# Side-chain changes in a minibinder against RecX

The site on the regulatory protein RecX from *Simiduia* poses a problem of mixed chemistry: its helices present aromatic and small nonpolar groups among lysines, arginine and uncharged polar side chains. A binder must cover the former without stranding the latter. Structures and effects on binding throughout are presumably reasonable computational guesses, and none is a measurement.

Target sequence: MRSSSSALITESEAMDMCIRLLARRDYSAGNLRKKLAAKSVNEDIVHRVLTRIQELGYQDDVRYAAAYVRYGISQGKGPGWIAAQLFQKGIEKNLIDESLASAEVDWSELAAQQLRRKFRQAVEDQKELARCFRYLASRGFQPDVIKSAVDGLKSDAAY

Starting minibinder, 64 residues: MREFVEEAIASQYELARKFQERIEALKASGDDSPRARDLLEELEDEKFNAEITAINLERWLARQ

Every change is made in the binder. Each mutant is compared with the reference, the best design so far, and is discarded unless it improves on it.

## 1. Positions 7 and 8

Glutamate 7 to aspartate is paired with alanine 8 to tryptophan. In the first helix, Glu7 forms a salt bridge with target Arg134, while Ala8 grazes target Phe133, Arg134 and Ala137. Engineered into the reference, the changes are predicted to loosen binding greatly. No reliable placement emerges. Aspartate may lack reach, or tryptophan may lack room.

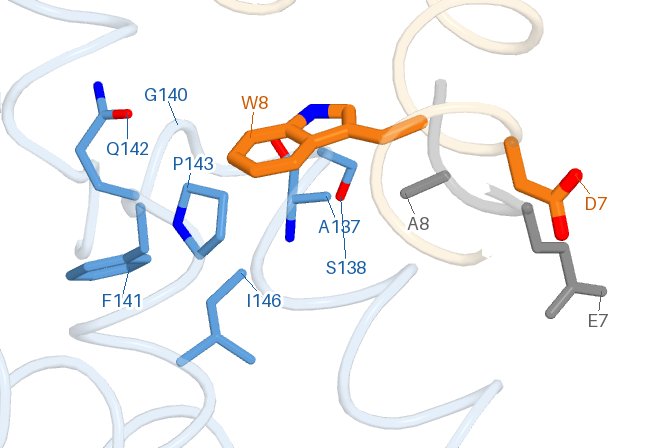
Alanine 8 to tryptophan and glutamate 7 to aspartate near target Ala137, Ser138 and Pro143, with old side chains gray, new ones orange and target residues blue. Throughout, dashed lines are the polar contacts of just the one model drawn; some don't hold up in repeat predictions, and the text doesn't count them.

## 2. Positions 12 and 60

Glutamine 12 to lysine accompanies tryptophan 60 to lysine. Gln12 rests against target Ser138, and Trp60, in the second helix, against target Pro143. With both lysines, the modelled binder may well bind far less avidly. Its position becomes uncertain, perhaps because a flexible cation covers proline poorly.

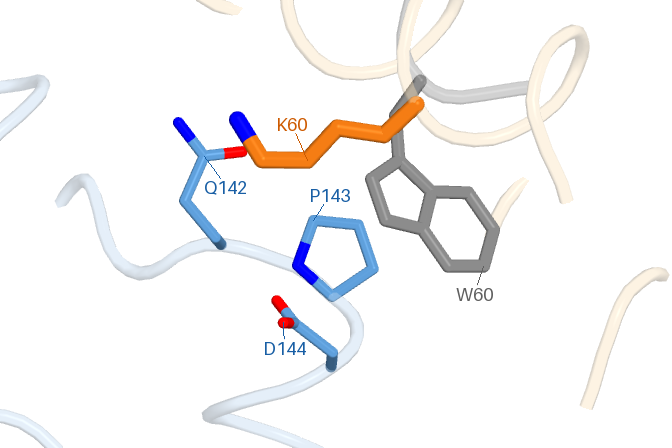
Tryptophan 60 to lysine, laid onto the earlier pose beside target Pro143 and Asp144.

## 3. Positions 4 and 57

This mutant combines phenylalanine 4 to leucine with leucine 57 to arginine. Phe4 contacts target Leu129, Ala130 and Phe133; Leu57 contacts target Pro143. The variant probably binds much worse, according to the prediction. It finds no convincing pose, and charge against the nonpolar proline is one possible cause.

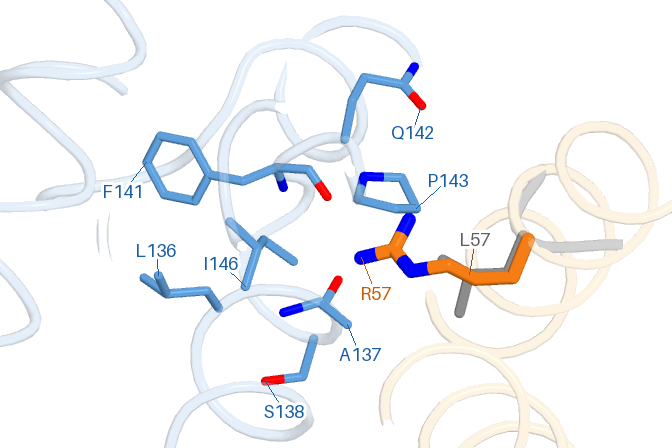
Leucine 57 to arginine, superimposed on the earlier pose near target Phe141 and Pro143.

## 4. Positions 1 and 4

Methionine 1 to phenylalanine joins phenylalanine 4 to arginine. Both original residues touch target Phe133, with Met1 also reaching Pro143 and Lys147. The pair yields a binder expected to grip far less firmly than the reference. The complex is poorly defined; arginine may be unwelcome on this largely nonpolar patch, though the changes cannot be separated.

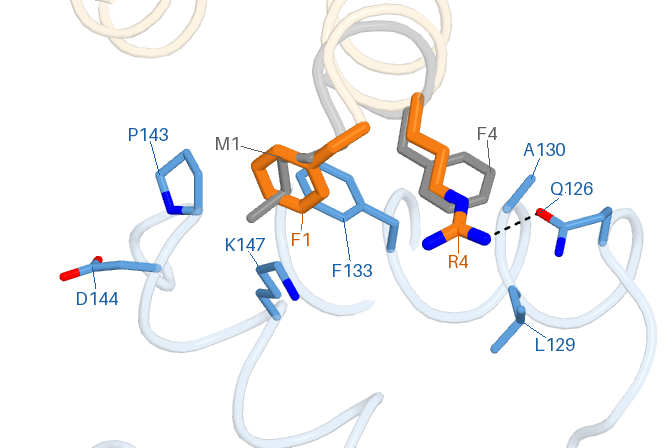
Phenylalanine 4 to arginine and methionine 1 to phenylalanine around target Phe133, Pro143 and Lys147.

## 5. Positions 5 and 60

Valine 5 to isoleucine comes with tryptophan 60 to tyrosine. Both original side chains lie against target Pro143, and Val5 also meets Phe133. Built into the reference, the changes loosen predicted binding. The binder shifts and neither new residue keeps steady contact, suggesting a fit sensitive to shape.

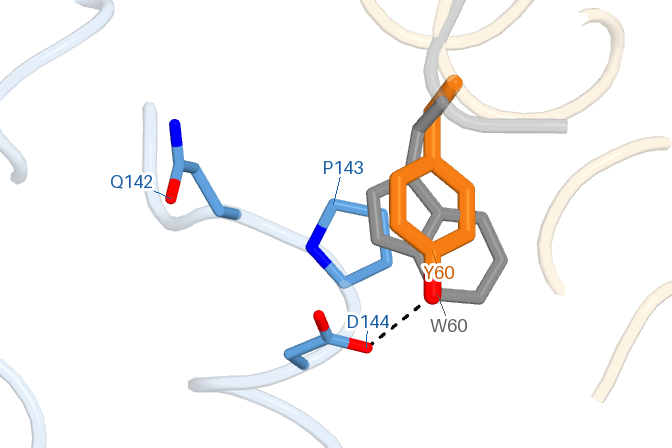
Tryptophan 60 to tyrosine beside target Gln142, Pro143 and Asp144.

## 6. Positions 48 and 50

Phenylalanine 48 to tyrosine is combined with alanine 50 to arginine, both in the second helix. Phe48 contacts target Ala84, Phe87 and Gln88; Ala50 has no consistent partner. With these changes, the modelled binder may well bind more avidly, and it becomes the reference.

Tyr48 stays against Ala84 and Gln88 and hydrogen-bonds to the Ala84 backbone. Arg50 and binder Gln12 both gain hydrogen bonds to target Ser138. The added polar contacts plausibly explain the gain, although neither change can claim it alone.

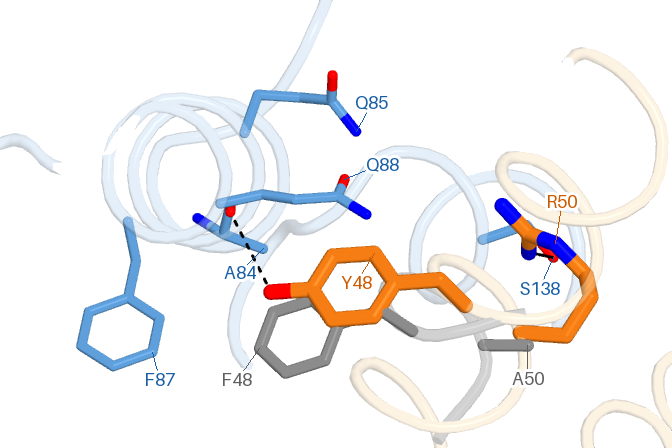
Phenylalanine 48 to tyrosine and alanine 50 to arginine with target Ala84, Phe87, Gln88 and Ser138.

## 7. Positions 4 and 50

Phenylalanine 4 to tyrosine accompanies arginine 50 to leucine. Phe4 sits on the target's Phe133 patch, and Arg50 bonds to target Ser138. The variant is predicted to bind much worse. Tyr4 gains a hydrogen bond to target Gln126, but Leu50 only brushes Ser138, and the hydrogen bonds of binder Gln12 and Tyr48 disappear. Those losses probably outweigh the gain.

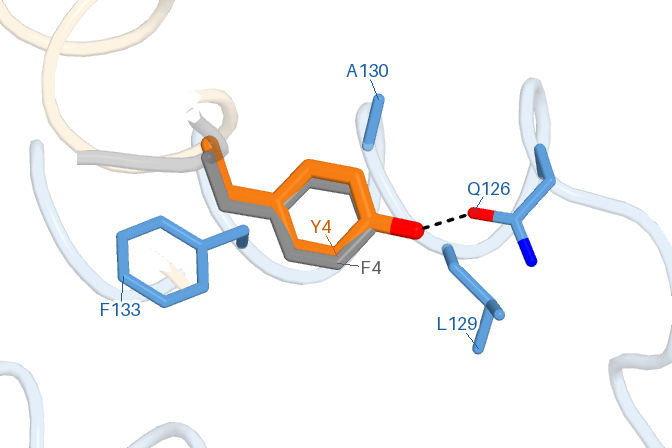
Phenylalanine 4 to tyrosine among target Gln126, Leu129, Ala130 and Phe133.

## 8. Positions 11 and 48

Serine 11 to glutamate is paired with tyrosine 48 to arginine. Ser11 scarcely meets target Arg134, whereas Tyr48 contacts target Ala84 and Gln88. The pair yields a binder computed to grip about as firmly as the reference, which stays. Glu11 forms a salt bridge with Arg134, while Arg48 trades the ring's contacts for a hydrogen bond to Gln88. A gain and a loss may cancel.

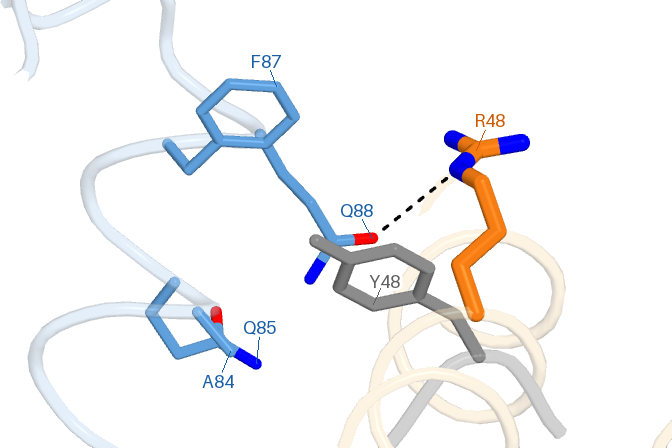
Tyrosine 48 to arginine near target Ala84, Phe87 and Gln88.

## 9. Positions 52 and 53

Isoleucine 52 to leucine joins threonine 53 to serine. Ile52 leans on target Ala84, and Thr53 lightly touches target Ala137 and Ser138. Introduced into the reference, the changes are expected to loosen binding sharply. No dependable pose results. Both remove a β-branch, but such modest contacts do not explain so large an effect.

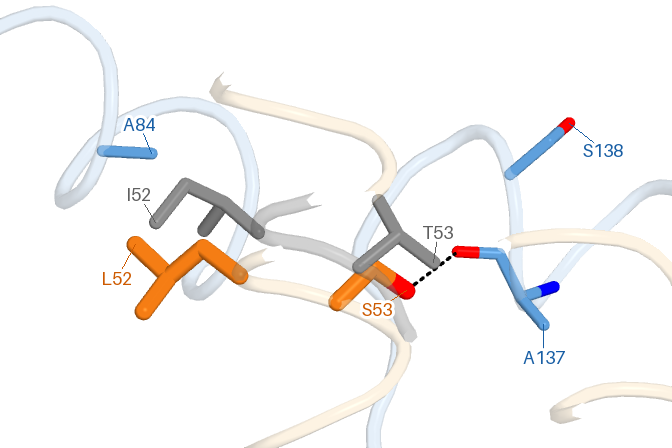
Isoleucine 52 to leucine and threonine 53 to serine near target Ala84, Ala137 and Ser138.

## 10. Position 49

Asparagine 49 to threonine alters a residue that hydrogen-bonds to target Gln85. With threonine, the binder may well bind more avidly in the prediction, and this mutant becomes the reference.

Thr49 keeps the bond and nestles against target Trp81 and Ala84, probably because it offers a methyl group alongside its hydroxyl. Binder Asp45 settles against target Gln88 and Tyr48 against target Phe87, while Tyr48's backbone bond and Ile52's packing on Ala84 lapse.

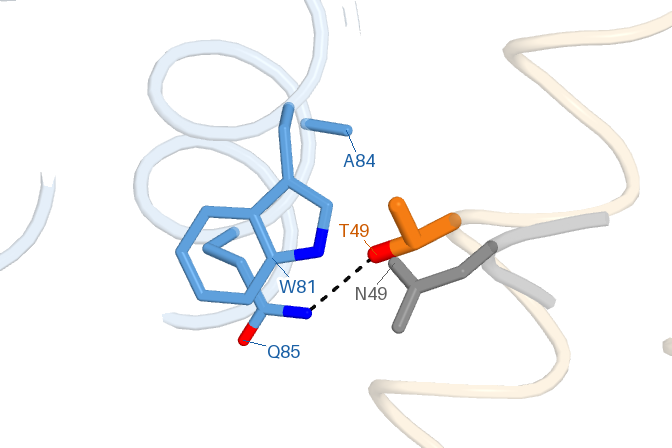
Asparagine 49 to threonine with target Trp81, Ala84 and Gln85.

## 11. Position 50

Arginine 50 to lysine replaces a residue that now hydrogen-bonds to both the side chain and backbone of target Ser138. The variant probably binds worse, as modelled. Lys50 loses the backbone bond. Since charge is conserved, arginine's reach and branching hydrogen-bond donors appear to matter.

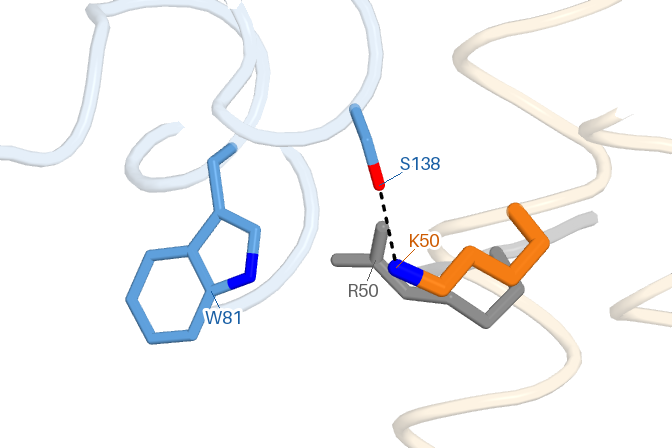
Arginine 50 to lysine near target Trp81 and Ser138.

## 12. Positions 12 and 60

Glutamine 12 to alanine accompanies tryptophan 60 to phenylalanine. Gln12 bonds to target Ser138, and Trp60 covers target Pro143 and Asp144. Together they yield a binder predicted to grip much less firmly than the reference. Ala12 loses contact, binder Arg50 loses a bond to Ser138, and Phe60 retains only Pro143. New packing by binder Ala8 and Ile52 apparently cannot compensate.

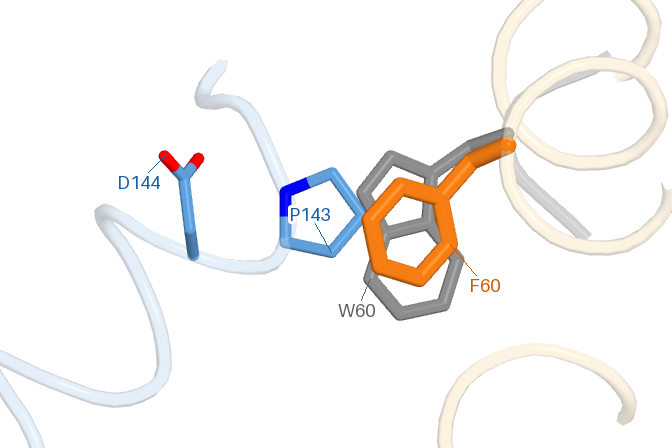
Tryptophan 60 to phenylalanine beside target Pro143 and Asp144.

## 13. Positions 8 and 50

Alanine 8 to leucine is combined with arginine 50 to aspartate. Ala8 skims target Arg134 and Ala137, while Arg50 holds target Ser138. Engineered into the reference, the changes greatly loosen computed binding. The binder cannot be placed with confidence. Aspartate cannot donate arginine's hydrogen bonds, and leucine may crowd the target as tryptophan may have done.

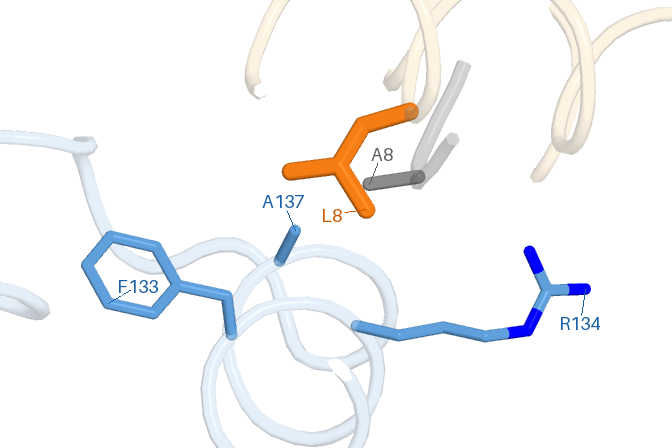
Alanine 8 to leucine facing target Phe133, Arg134 and Ala137.

## 14. Position 44

Glutamate 44 to aspartate shortens a side chain in marginal contact with target Gln88. With aspartate, the modelled binder may well bind just as before, and the reference stands. The contact remains faint, suggesting a peripheral position.

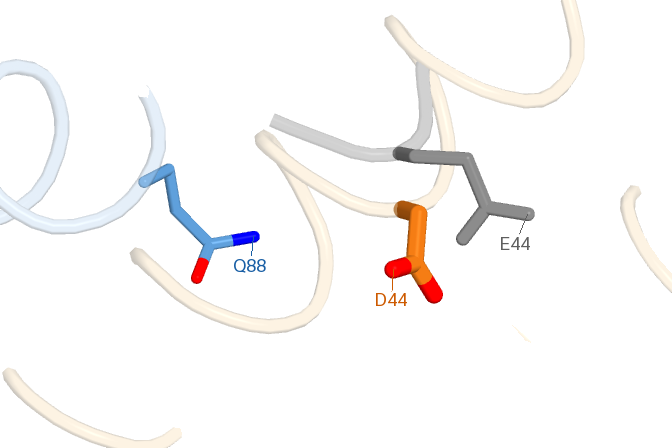
Glutamate 44 to aspartate beside target Gln88.

## 15. Positions 48 and 60

Tyrosine 48 to glutamine joins tryptophan 60 to methionine. Tyr48 lies on target Ala84, Phe87 and Gln88, and Trp60 on target Pro143 and Asp144. The variant probably binds far worse, by the prediction. No trustworthy arrangement remains, perhaps because aromatic packing is removed from separate patches at once.

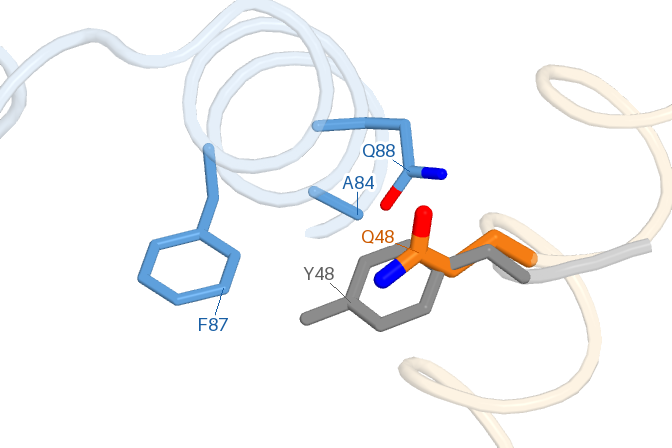
Tyrosine 48 to glutamine, overlaid on the earlier pose by target Ala84, Phe87 and Gln88.

## 16. Positions 4 and 11

Phenylalanine 4 to alanine is paired with serine 11 to glutamate. Phe4 contacts target Leu129, Ala130 and Phe133, and Ser11 now rests on target Arg134. The pair yields a binder expected to grip more firmly, which becomes the reference.

Glu11 adds a salt bridge to Arg134. Ala4 keeps Ala130 and Phe133, and binder Ala8 comes against Phe133, although Val5 leaves target Pro143. The salt bridge and a closer-lying helix may both contribute; the ring at position 4 appears dispensable here.

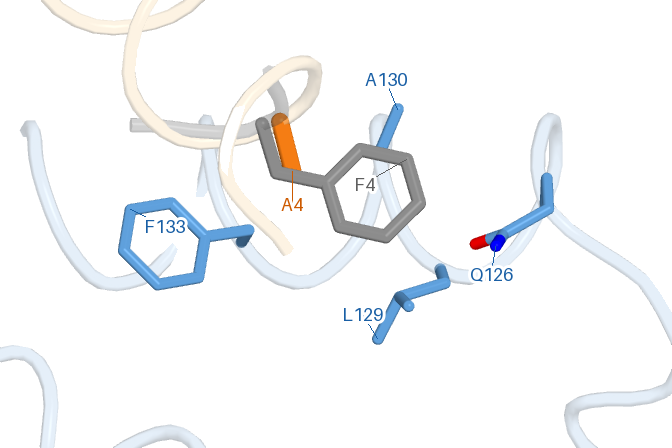
Phenylalanine 4 to alanine near target Leu129, Ala130 and Phe133.

## 17. Positions 44 and 50

Glutamate 44 to glutamine accompanies arginine 50 to leucine. Glu44 grazes target Gln88, and Arg50 bonds to target Ser138. Placed in the reference, the changes are predicted to loosen binding severely. Gln44 remains marginal, but Leu50 loses contact, and binder Gln12's bond to Ser138 and Ala8's packing go too. A new bond from Trp60 to target Asp144 seems poor compensation for releasing Ser138.

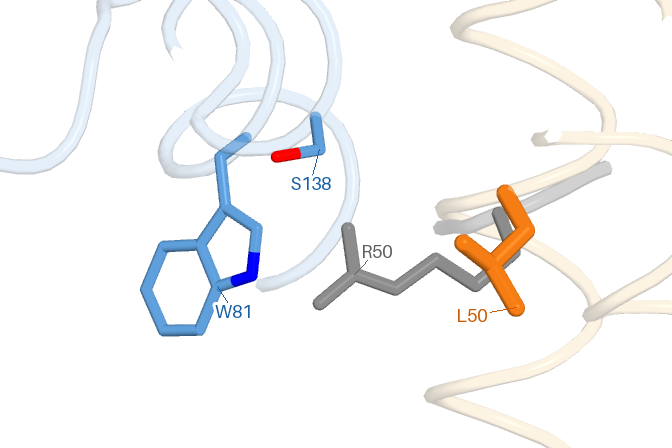
Arginine 50 to leucine near target Trp81 and Ser138.

## 18. Positions 50 and 52

Arginine 50 to lysine comes with isoleucine 52 to glutamine. Arg50 engages target Ser138, while Ile52 only brushes target Ala84. With both, the modelled binder may well bind less avidly. Gln52 stays marginal, and Lys50 again misses the backbone bond, a likely cause. Binder Ala4 also leaves target Ala130, and Glu41 loses its salt bridge with target Lys34.

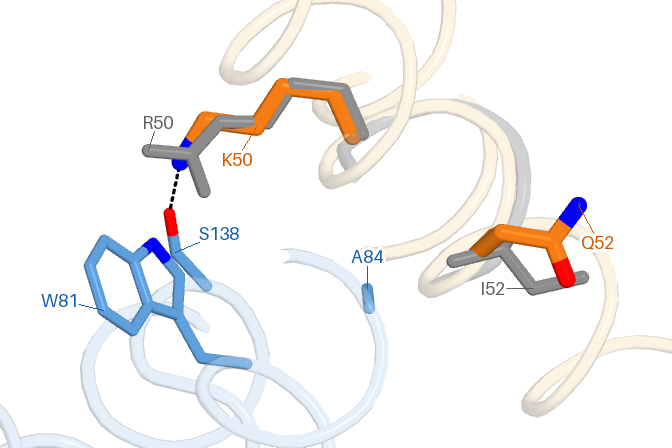
Arginine 50 to lysine and isoleucine 52 to glutamine with target Trp81, Ala84 and Ser138.

## What the predictions favor

The best design is mutant 16, whose interface is confidently modelled and whose predicted binding far exceeds that of the start. It carries phenylalanine 4 to alanine, serine 11 to glutamate, phenylalanine 48 to tyrosine, asparagine 49 to threonine and alanine 50 to arginine.

Final sequence: MREAVEEAIAEQYELARKFQERIEALKASGDDSPRARDLLEELEDEKYTREITAINLERWLARQ

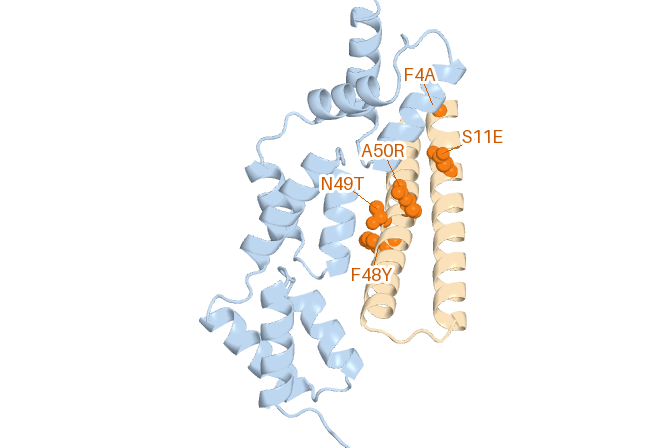
The final complex, with the target pale blue, the binder pale orange and side chains that differ from the start as orange spheres.

The predictions favor hydrogen-bonding partners for target Ser138, namely binder Arg50 and Gln12. At position 49 they favor threonine, which bonds to target Gln85 while covering Trp81 and Ala84. These choices at 49 and 50 are the best supported, because single changes test them.

Elsewhere, the favored design meets the target's basic residues with acids: Glu7 and Glu11 for Arg134, Glu41 for Lys34, Asp38 for Lys35 and Asp45 for Lys89. Binder Met1, Ala4, Val5 and Ala8 cover target Phe133, Leu57 and Trp60 cover Pro143, and Tyr48 spans Ala84, Phe87 and Gln88. Position 44 tolerates a shorter acid.

The predictions argue against replacing Arg50, even with lysine. On the weaker evidence of paired changes, they also discourage enlarging Ala8, replacing Gln12 or Trp60, altering Ile52 and Thr53 together, and placing positive charge against the target's nonpolar Phe133 and Pro143.